Mutations in a minibinder against an ABM domain-containing protein

The target is an ABM domain-containing protein: MTRHIQWLLEMNVRDDDIEAVEQLVDEMVEATRANEPGALIYEYYLSEDRRRCSVVERYADSAAVMEHLKNFEEHFAERFFALFEPSVFRVYGPANEDVRNALGSLGATFDIGVGGFIR

The 72-residue binder starts from this parent sequence: SEDKTRFAIFLSYIALKHYLKRGASPEILQALKRLLKDVPEEYREEALRYHDEGNMEEAYKLIKMLYKRMKQ

Folding the sequences together gives this model.
């Protein structure tokens, strides 16, 4: 089993200002791609009716998660929670105490790995 | 540390905002209590008292003030 930490985050889109959603997502994706080599997957998806947004994320380890949370809080959190209301948050992998405390406070559940591989 | 205090204020703010809108599970309430222990010392006893009394509106007002100061 890897040290990777992965999650699914689903969110309700608060308003129908989809241009603001797309702009924020573009900024977060570019910043994460440019500054966080430990962010291995960082993908946003809108439902066809644009009322739900899902994020699939994968990090090399717990330290990479904490680095992302610092950057997210510093640059994006206020805009993010203005546009999104989280509803489902499921975390997979061997998250350490810091990650469990931080994401658990946001409503995350933590599942135990039972097998698998990544190429 | 300063990062730990910053995260405690931020995460408490988000959790309390969610609680006032939708309520919270016992697990989230327990996580919130742990976060409030790490807010700045001069506000810690008051924040924990509001939480323990279930007075989440007053807890939110206090934490919102701290968050806004942090972002100035």
């Amino acid at each position: 089993m890897t040290r990777h930490i992965q999650w699914l985050l689903e969110m309700n889109v608060r308003d129908d200002d989809i241009e603001a959603v797309e702009q924020l997502v573009d900024e977060m994706v570019e910043a994460t791609r440019a500054n966080e080599p430990g962010a291995l997957i960082y993908e946003y998806y809108l439902s066809e009716d644009r009322r739900r947004c899902s994020v699939v994320e994968r990090y090399a380890d717990s330290a990479a998660v904490m680095e992302h949370l610092k950057n997210f809080e510093e640059h994006f959190a206020e805009r993010f929670f203005a546009l999104f209301e989280p509803s489902v948050f499921r975390v997979y992998g061997p998250a350490n105490e810091d990650v469990r405390n931080a994401l658990g406070s946001l409503g995350a559940t933590f599942d135990i790995g039972v097998g698998g591989f990544i190429r | 540390s300063e990062d730990k205090t910053r995260f405690a204020i931020f995460l408490s703010y988000i959790a309390l905002k969610h609680y006032l809108k939708r309520g919270a599970s016992p697990e989230i309430l327990q996580a919130l209590k742990r976060l409030l222990k790490d807010v700045p010392e001069e506000y810690r006893e008051e924040a924990l008292r509001y939480h323990d009394e279930g007075n989440m509106e007053e807890a939110y007002k206090l934490i919102k003030m701290l968050y806004k100061r942090m972002k100035q």

Every structure and every effect on binding described here comes from computation rather than experiment.

What does F7E/M70Y do? The binder's Phe7, in helix 1, rests against target Met66, Leu69 and Lys70, while its Met70, in helix 4, only grazes target Glu73.

Result: Predicted binding is greatly reduced, and the mutant cannot be placed reliably on the target. A charge facing a largely nonpolar patch is a likely cause, though M70Y may contribute.

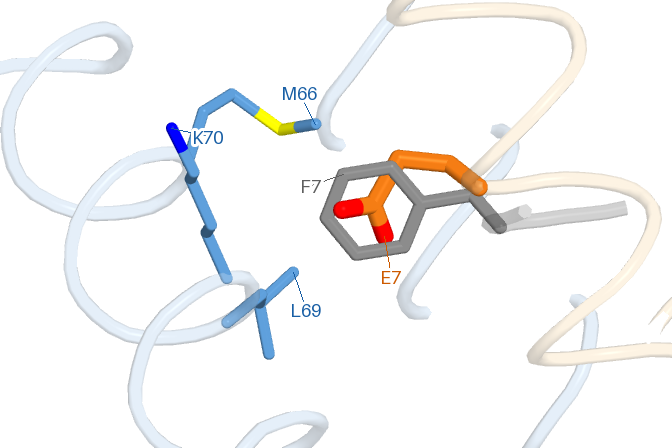
F7E beside target Met66, Leu69 and Lys70, with the old side chain in gray, the new one in orange and target residues in blue. Dashes in these pictures mark polar contacts in a single prediction; a bond that most other predictions lack is treated as absent in the text.

What happens with L11K, which replaces a helix 1 leucine lying against target Ala102 and Leu106?

Result: The mutation is predicted to be strongly deleterious, and no dependable binding arrangement emerges. Lysine probably gives up contact with water here without finding an opposite charge.

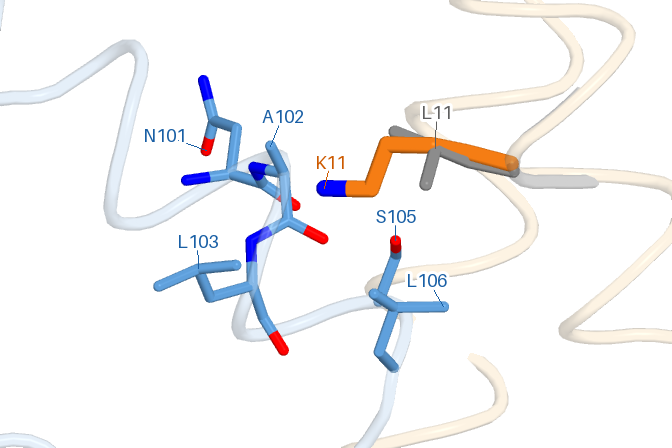
L11K overlaid on the parent's pose, near target Ala102, Ser105 and Leu106.

How does F7W fare, given that the binder's Phe7 contacts target Met66, Leu69 and Lys70?

Result: Predicted binding is reduced, and the binder's placement becomes uncertain. Tryptophan keeps the aromatic character, so its extra bulk may be the difficulty.

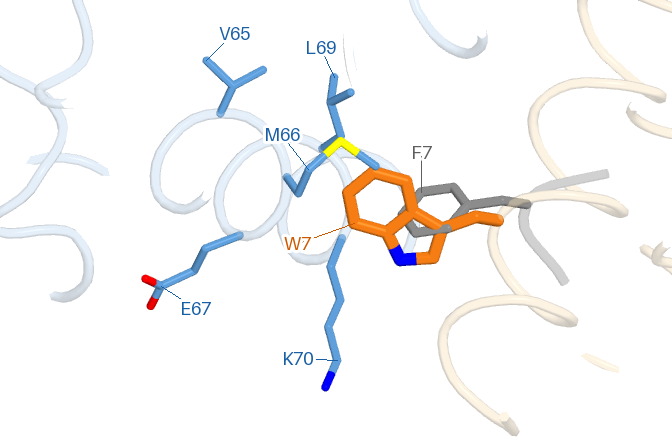
F7W with target Met66, Leu69 and Lys70.

What is the effect of K37E/Y60F? Neither Lys37 in binder helix 2 nor Tyr60 in helix 4 has a consistent target partner.

Result: Predicted binding is essentially unchanged, and the parent sequence stays. The new residues also make no lasting contact. Binder Lys68 loses its salt bridge to target Glu78, apparently at little cost.

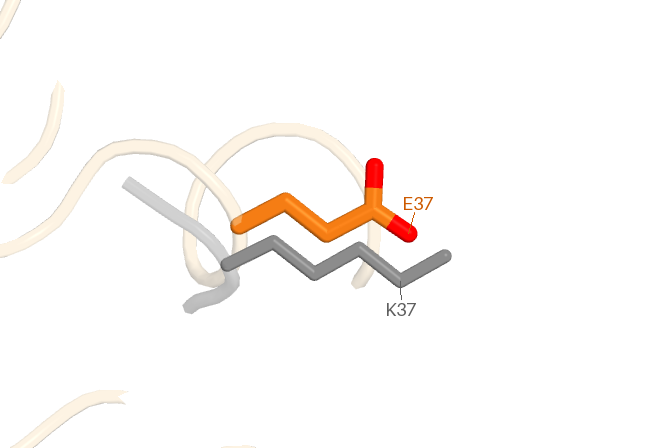
K37E, with no target residue near enough to be drawn.

What about F7D/A31H? Binder Phe7 meets target Met66, Leu69 and Lys70, and Ala31 in helix 2 sits against target Ser105.

Result: The pair is predicted to be deleterious, leaving no trustworthy model of the complex. Aspartate probably suits the nonpolar patch poorly, but its effect cannot be separated from the histidine's.

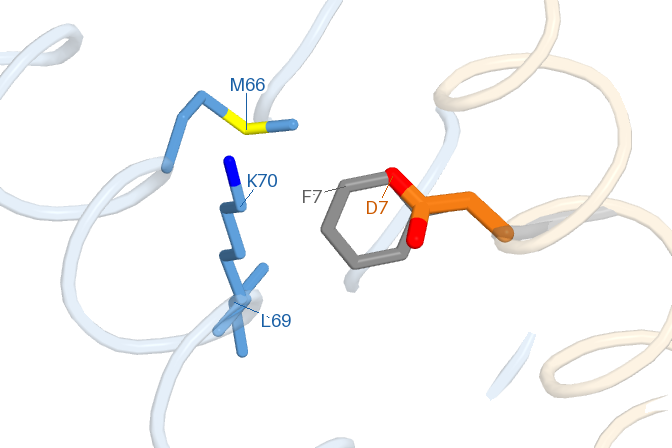
F7D overlaid on the parent's pose, beside target Met66, Leu69 and Lys70.

What does A31N do at the binder alanine that touches target Ser105?

Result: It is predicted to be neutral and is not kept. Asn31 contacts target Gly104 and Ser105 and hydrogen bonds to the Gly104 backbone. That bond may just repay the cost of partly burying an amide.

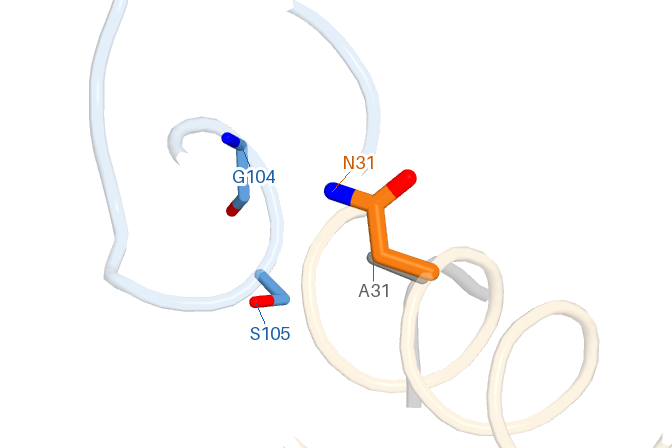
A31N next to target Gly104 and Ser105.

How does L11I/I28A compare? Binder Leu11 lies against target Ala102 and Leu106, and Ile28 in helix 2 against target Gly107.

Result: Predicted binding is greatly improved, and this mutant becomes the parent sequence. Ile11 keeps the same partners, while Ala28 only brushes target Gly104 and Ser105. Binder Ala15 now contacts Ser105, binder Tyr19 hydrogen bonds to that serine's backbone, and binder Phe7 trades target Lys70 for Ala102. Binder Leu35 and Lys68 lose their contacts with target Ser105 and Glu78, respectively. The reshaped side chains may let the helices settle differently around Ser105, though neither mutation can be credited alone.

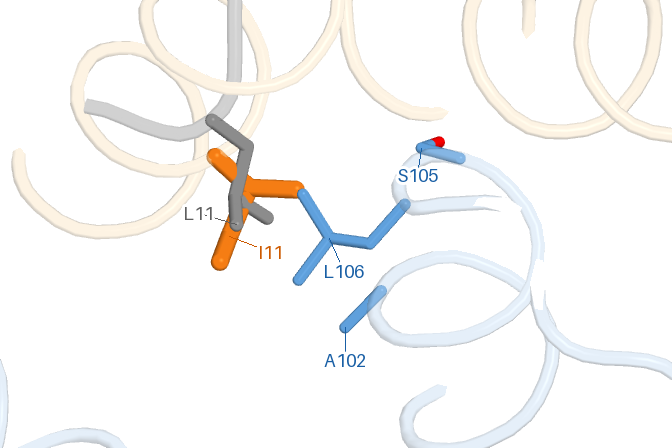
L11I with target Ala102, Ser105 and Leu106.

What follows from H18M/R34N? His18 in binder helix 1 scarcely reaches target Pro86, and Arg34 in helix 2 leans on target Asn101.

Result: The pair is predicted to be strongly beneficial and is carried forward. Met18 reaches target Leu106, Asn34 both contacts and hydrogen bonds to Asn101, and binder Ala31 gains a backbone hydrogen bond to target Ser105. Added nonpolar cover and a well-matched amide could each contribute.

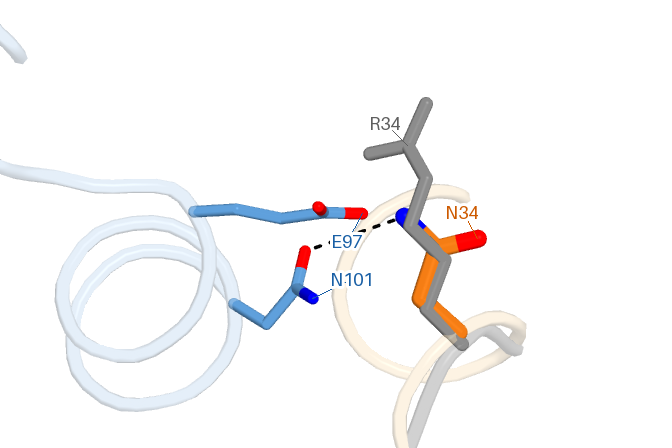
R34N near target Glu97 and Asn101.

What does A31V do? Binder Ala31 now sits against target Asn101, Gly104 and Ser105, with its backbone bonded to Ser105.

Result: Predicted binding is sharply reduced. Val31 touches the same residues, but the backbone hydrogen bonds from binder positions 31 and 32 to Ser105 disappear. Valine branches close to the backbone and may push helix 2 away, a loss that a new salt bridge from binder Arg6 to target Glu73 does not offset.

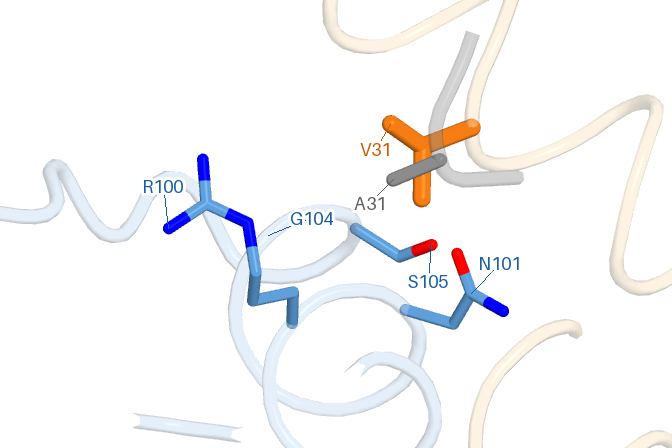
A31V among target Asn101, Gly104 and Ser105.

How does F7K/F10R fare? In binder helix 1, Phe7 contacts target Met66, Leu69 and Ala102, and Phe10 contacts target Phe72, Glu73 and Ala77.

Result: This mutant is predicted to be strongly deleterious. Lys7 retains only Met66. Arg10 touches target Lys70 and forms a salt bridge with Glu73 but leaves Phe72 and Ala77. Among other shifts, the salt bridges from binder Asp3 to target Lys70 and from binder Lys21 to target Glu85 break. The new charge pair seems a poor substitute for nonpolar packing.

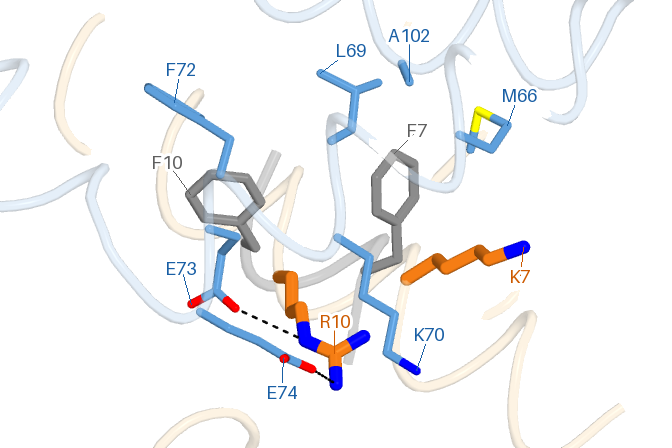
F7K/F10R with target Met66, Leu69, Lys70, Phe72, Glu73 and Ala102.

What happens with R22W/N34G? Arg22 in binder helix 1 hydrogen bonds to the backbone of target Pro86, and binder Asn34 to target Asn101.

Result: Predicted binding is reduced, despite some new contacts elsewhere. Trp22 lies against target Glu85 and hydrogen bonds to it, binder Lys21 loses its salt bridge there, and Gly34 hardly reaches Asn101. The lost polar interactions or glycine's tendency to loosen a helix could be responsible.

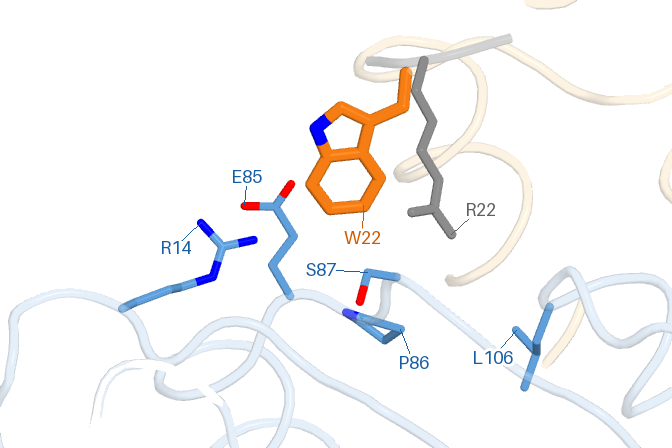
R22W near target Arg14, Glu85 and Pro86.

And A31Q, at the binder alanine that nestles against target Asn101, Gly104 and Ser105?

Result: The mutation is predicted to be deleterious. Gln31 keeps the backbone hydrogen bond to Ser105 but packs only against Asn101 and Gly104, while binder Tyr67 gains a hydrogen bond to target Glu73. Glutamine may be too long for this spot. The shorter asparagine is tolerated, although in an earlier parent sequence.

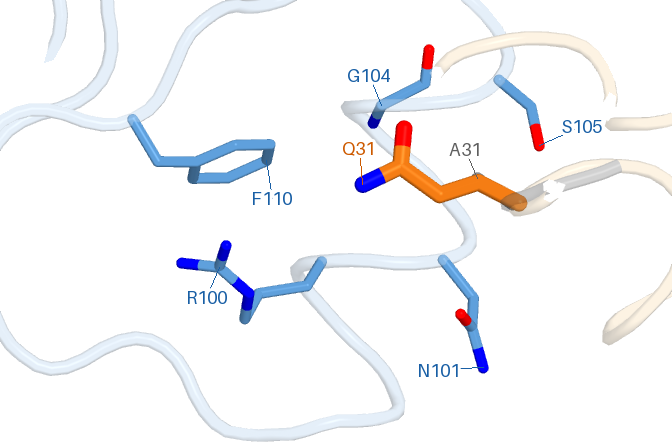
A31Q with target Asn101, Gly104 and Ser105.

What is the effect of F10L/R22Y? Binder Phe10 spans target Phe72, Glu73 and Ala77, and binder Arg22 bonds to the backbone of target Pro86.

Result: Predicted binding is greatly reduced. Leu10 touches only Glu73, while Tyr22 contacts target Glu85 and hydrogen bonds to target Arg14. The binder also loses Lys21's salt bridge and the backbone bonds from Ala31 and Leu32 to target Ser105. Leucine may be too small to replace the ring, but either mutation could drive the loss.

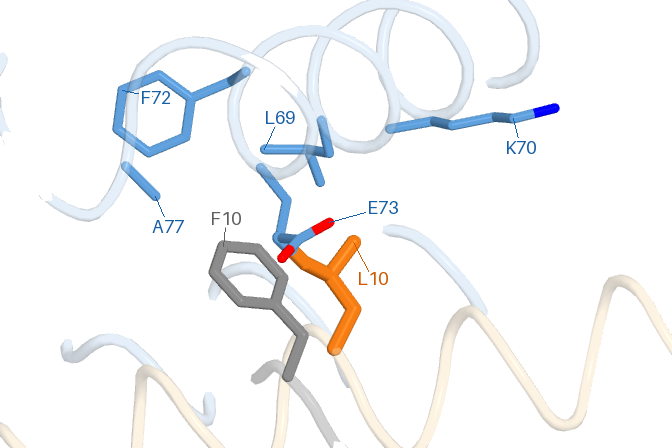
F10L beside target Phe72, Glu73 and Ala77.

What does M18V/R22F do, where binder Met18 contacts target Leu106 and binder Arg22 bonds to the backbone of target Pro86?

Result: Together they are predicted to be highly deleterious. Val18 has no stable partner, and Phe22 rests on target Glu85 without a hydrogen bond. Binder Lys21 again loses its salt bridge, and Ala31 and Leu32 their bonds to target Ser105. Valine's short reach and the removal of a positive charge near Glu85 may both matter.

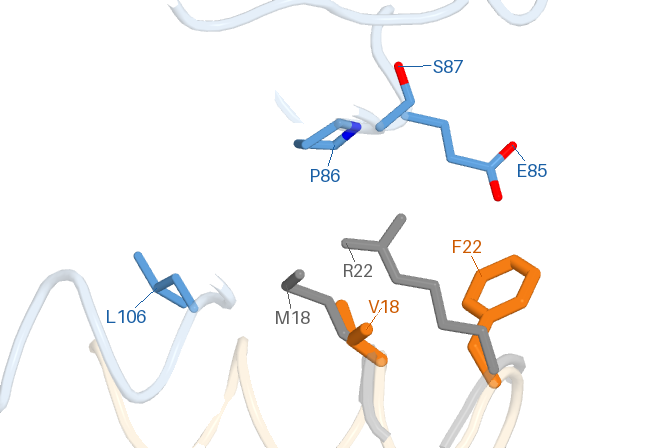
M18V/R22F with target Glu85, Pro86 and Leu106.

How does A15H fare, at a helix 1 alanine lying against target Ser105?

Result: Predicted binding is much reduced. His15 hydrogen bonds to the Ser105 backbone, but binder Tyr19 stops doing so. Binder Arg6 gains a salt bridge to target Glu73. The ring probably crowds a close approach that a methyl group allows.

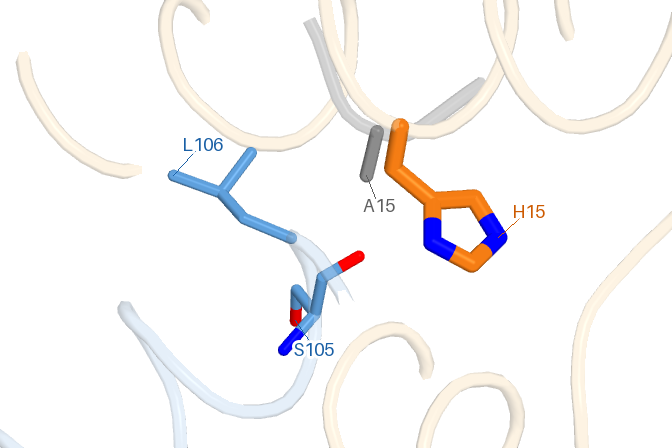
A15H next to target Ser105 and Leu106.

What happens with F7L, replacing the binder phenylalanine that touches target Met66, Leu69 and Ala102?

Result: Predicted binding is improved, and the mutation joins the parent sequence. Leu7 contacts only Leu69, but binder Asp3 now packs against target Lys70, binder Lys4 forms a salt bridge with target Asp98, and binder Met70 meets target Glu73. A smaller side chain that is still nonpolar may let this end of the helix sit closer.

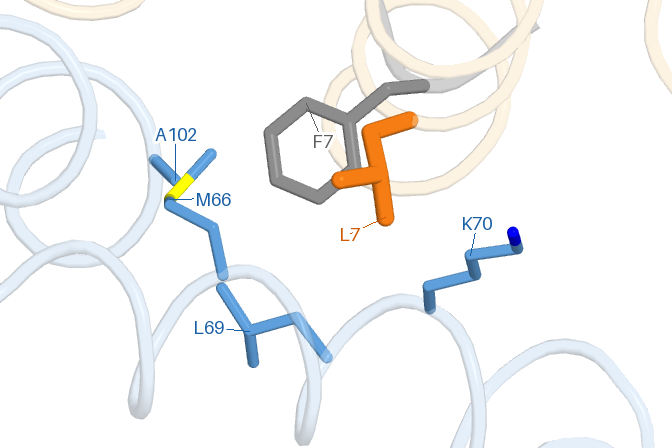
F7L with target Met66, Leu69, Lys70 and Ala102.

What does F10N do, where the binder's ring covers target Phe72, Glu73 and Ala77?

Result: It is predicted to be strongly deleterious. Asn10 contacts and hydrogen bonds to Glu73 alone, and packing by binder Asp3, Leu7 and Met70 is disturbed. As a single mutation, it is the clearest sign that the ring's broad nonpolar contact is worth more than a hydrogen bond here.

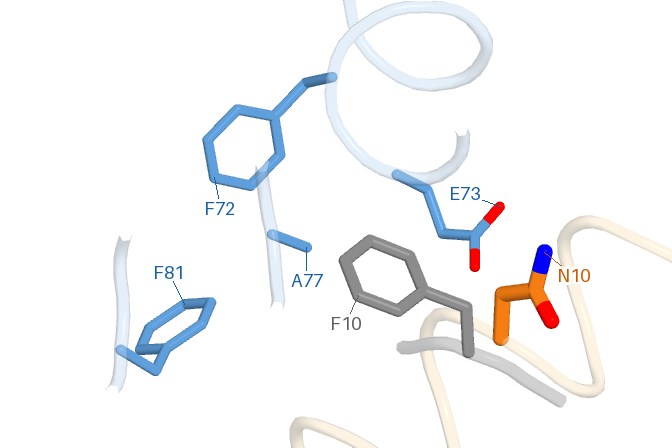
F10N near target Phe72, Glu73, Ala77 and Phe81.

The best design carries F7L/L11I/H18M/I28A/R34N, and its predicted binding is greatly improved over the start: SEDKTRLAIFISYIALKMYLKRGASPEALQALKNLLKDVPEEYREEALRYHDEGNMEEAYKLIKMLYKRMKQ

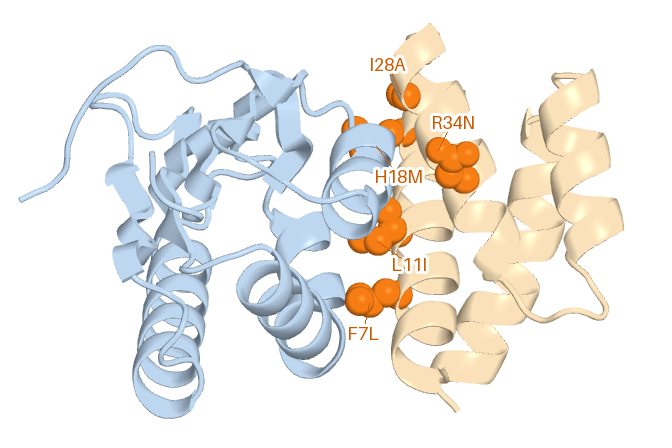
The whole final complex, with the target in pale blue, the binder in pale orange and side chains that differ from the start as orange spheres.

What does this target want from a binder? The predictions favor a nonpolar face on helix 1: Leu7 against target Leu69, Phe10 across target Phe72, Glu73 and Ala77, and Ile11, Ile14 and Met18 around target Leu106. They favor alanine at binder positions 15 and 31, which appears to leave room for Tyr19 and the backbone of Ala31 and Leu32 to hydrogen bond with target Ser105. Ala28 belongs to this arrangement too, though it is tested only together with Ile11.

At the edges, the predictions favor matched polar groups: binder Asn34 with target Asn101, Lys21 and Arg22 with target Glu85, and Asp3, Lys4 and Lys71 with target Lys70, Asp98 and Glu73, respectively. They disfavor tryptophan at binder position 7, loss of the ring at 10, lysine at 11, histidine at 15, and valine or glutamine at 31. Charges at 7 and aromatic residues at 22 also look unfavorable, although that evidence comes only from double mutants.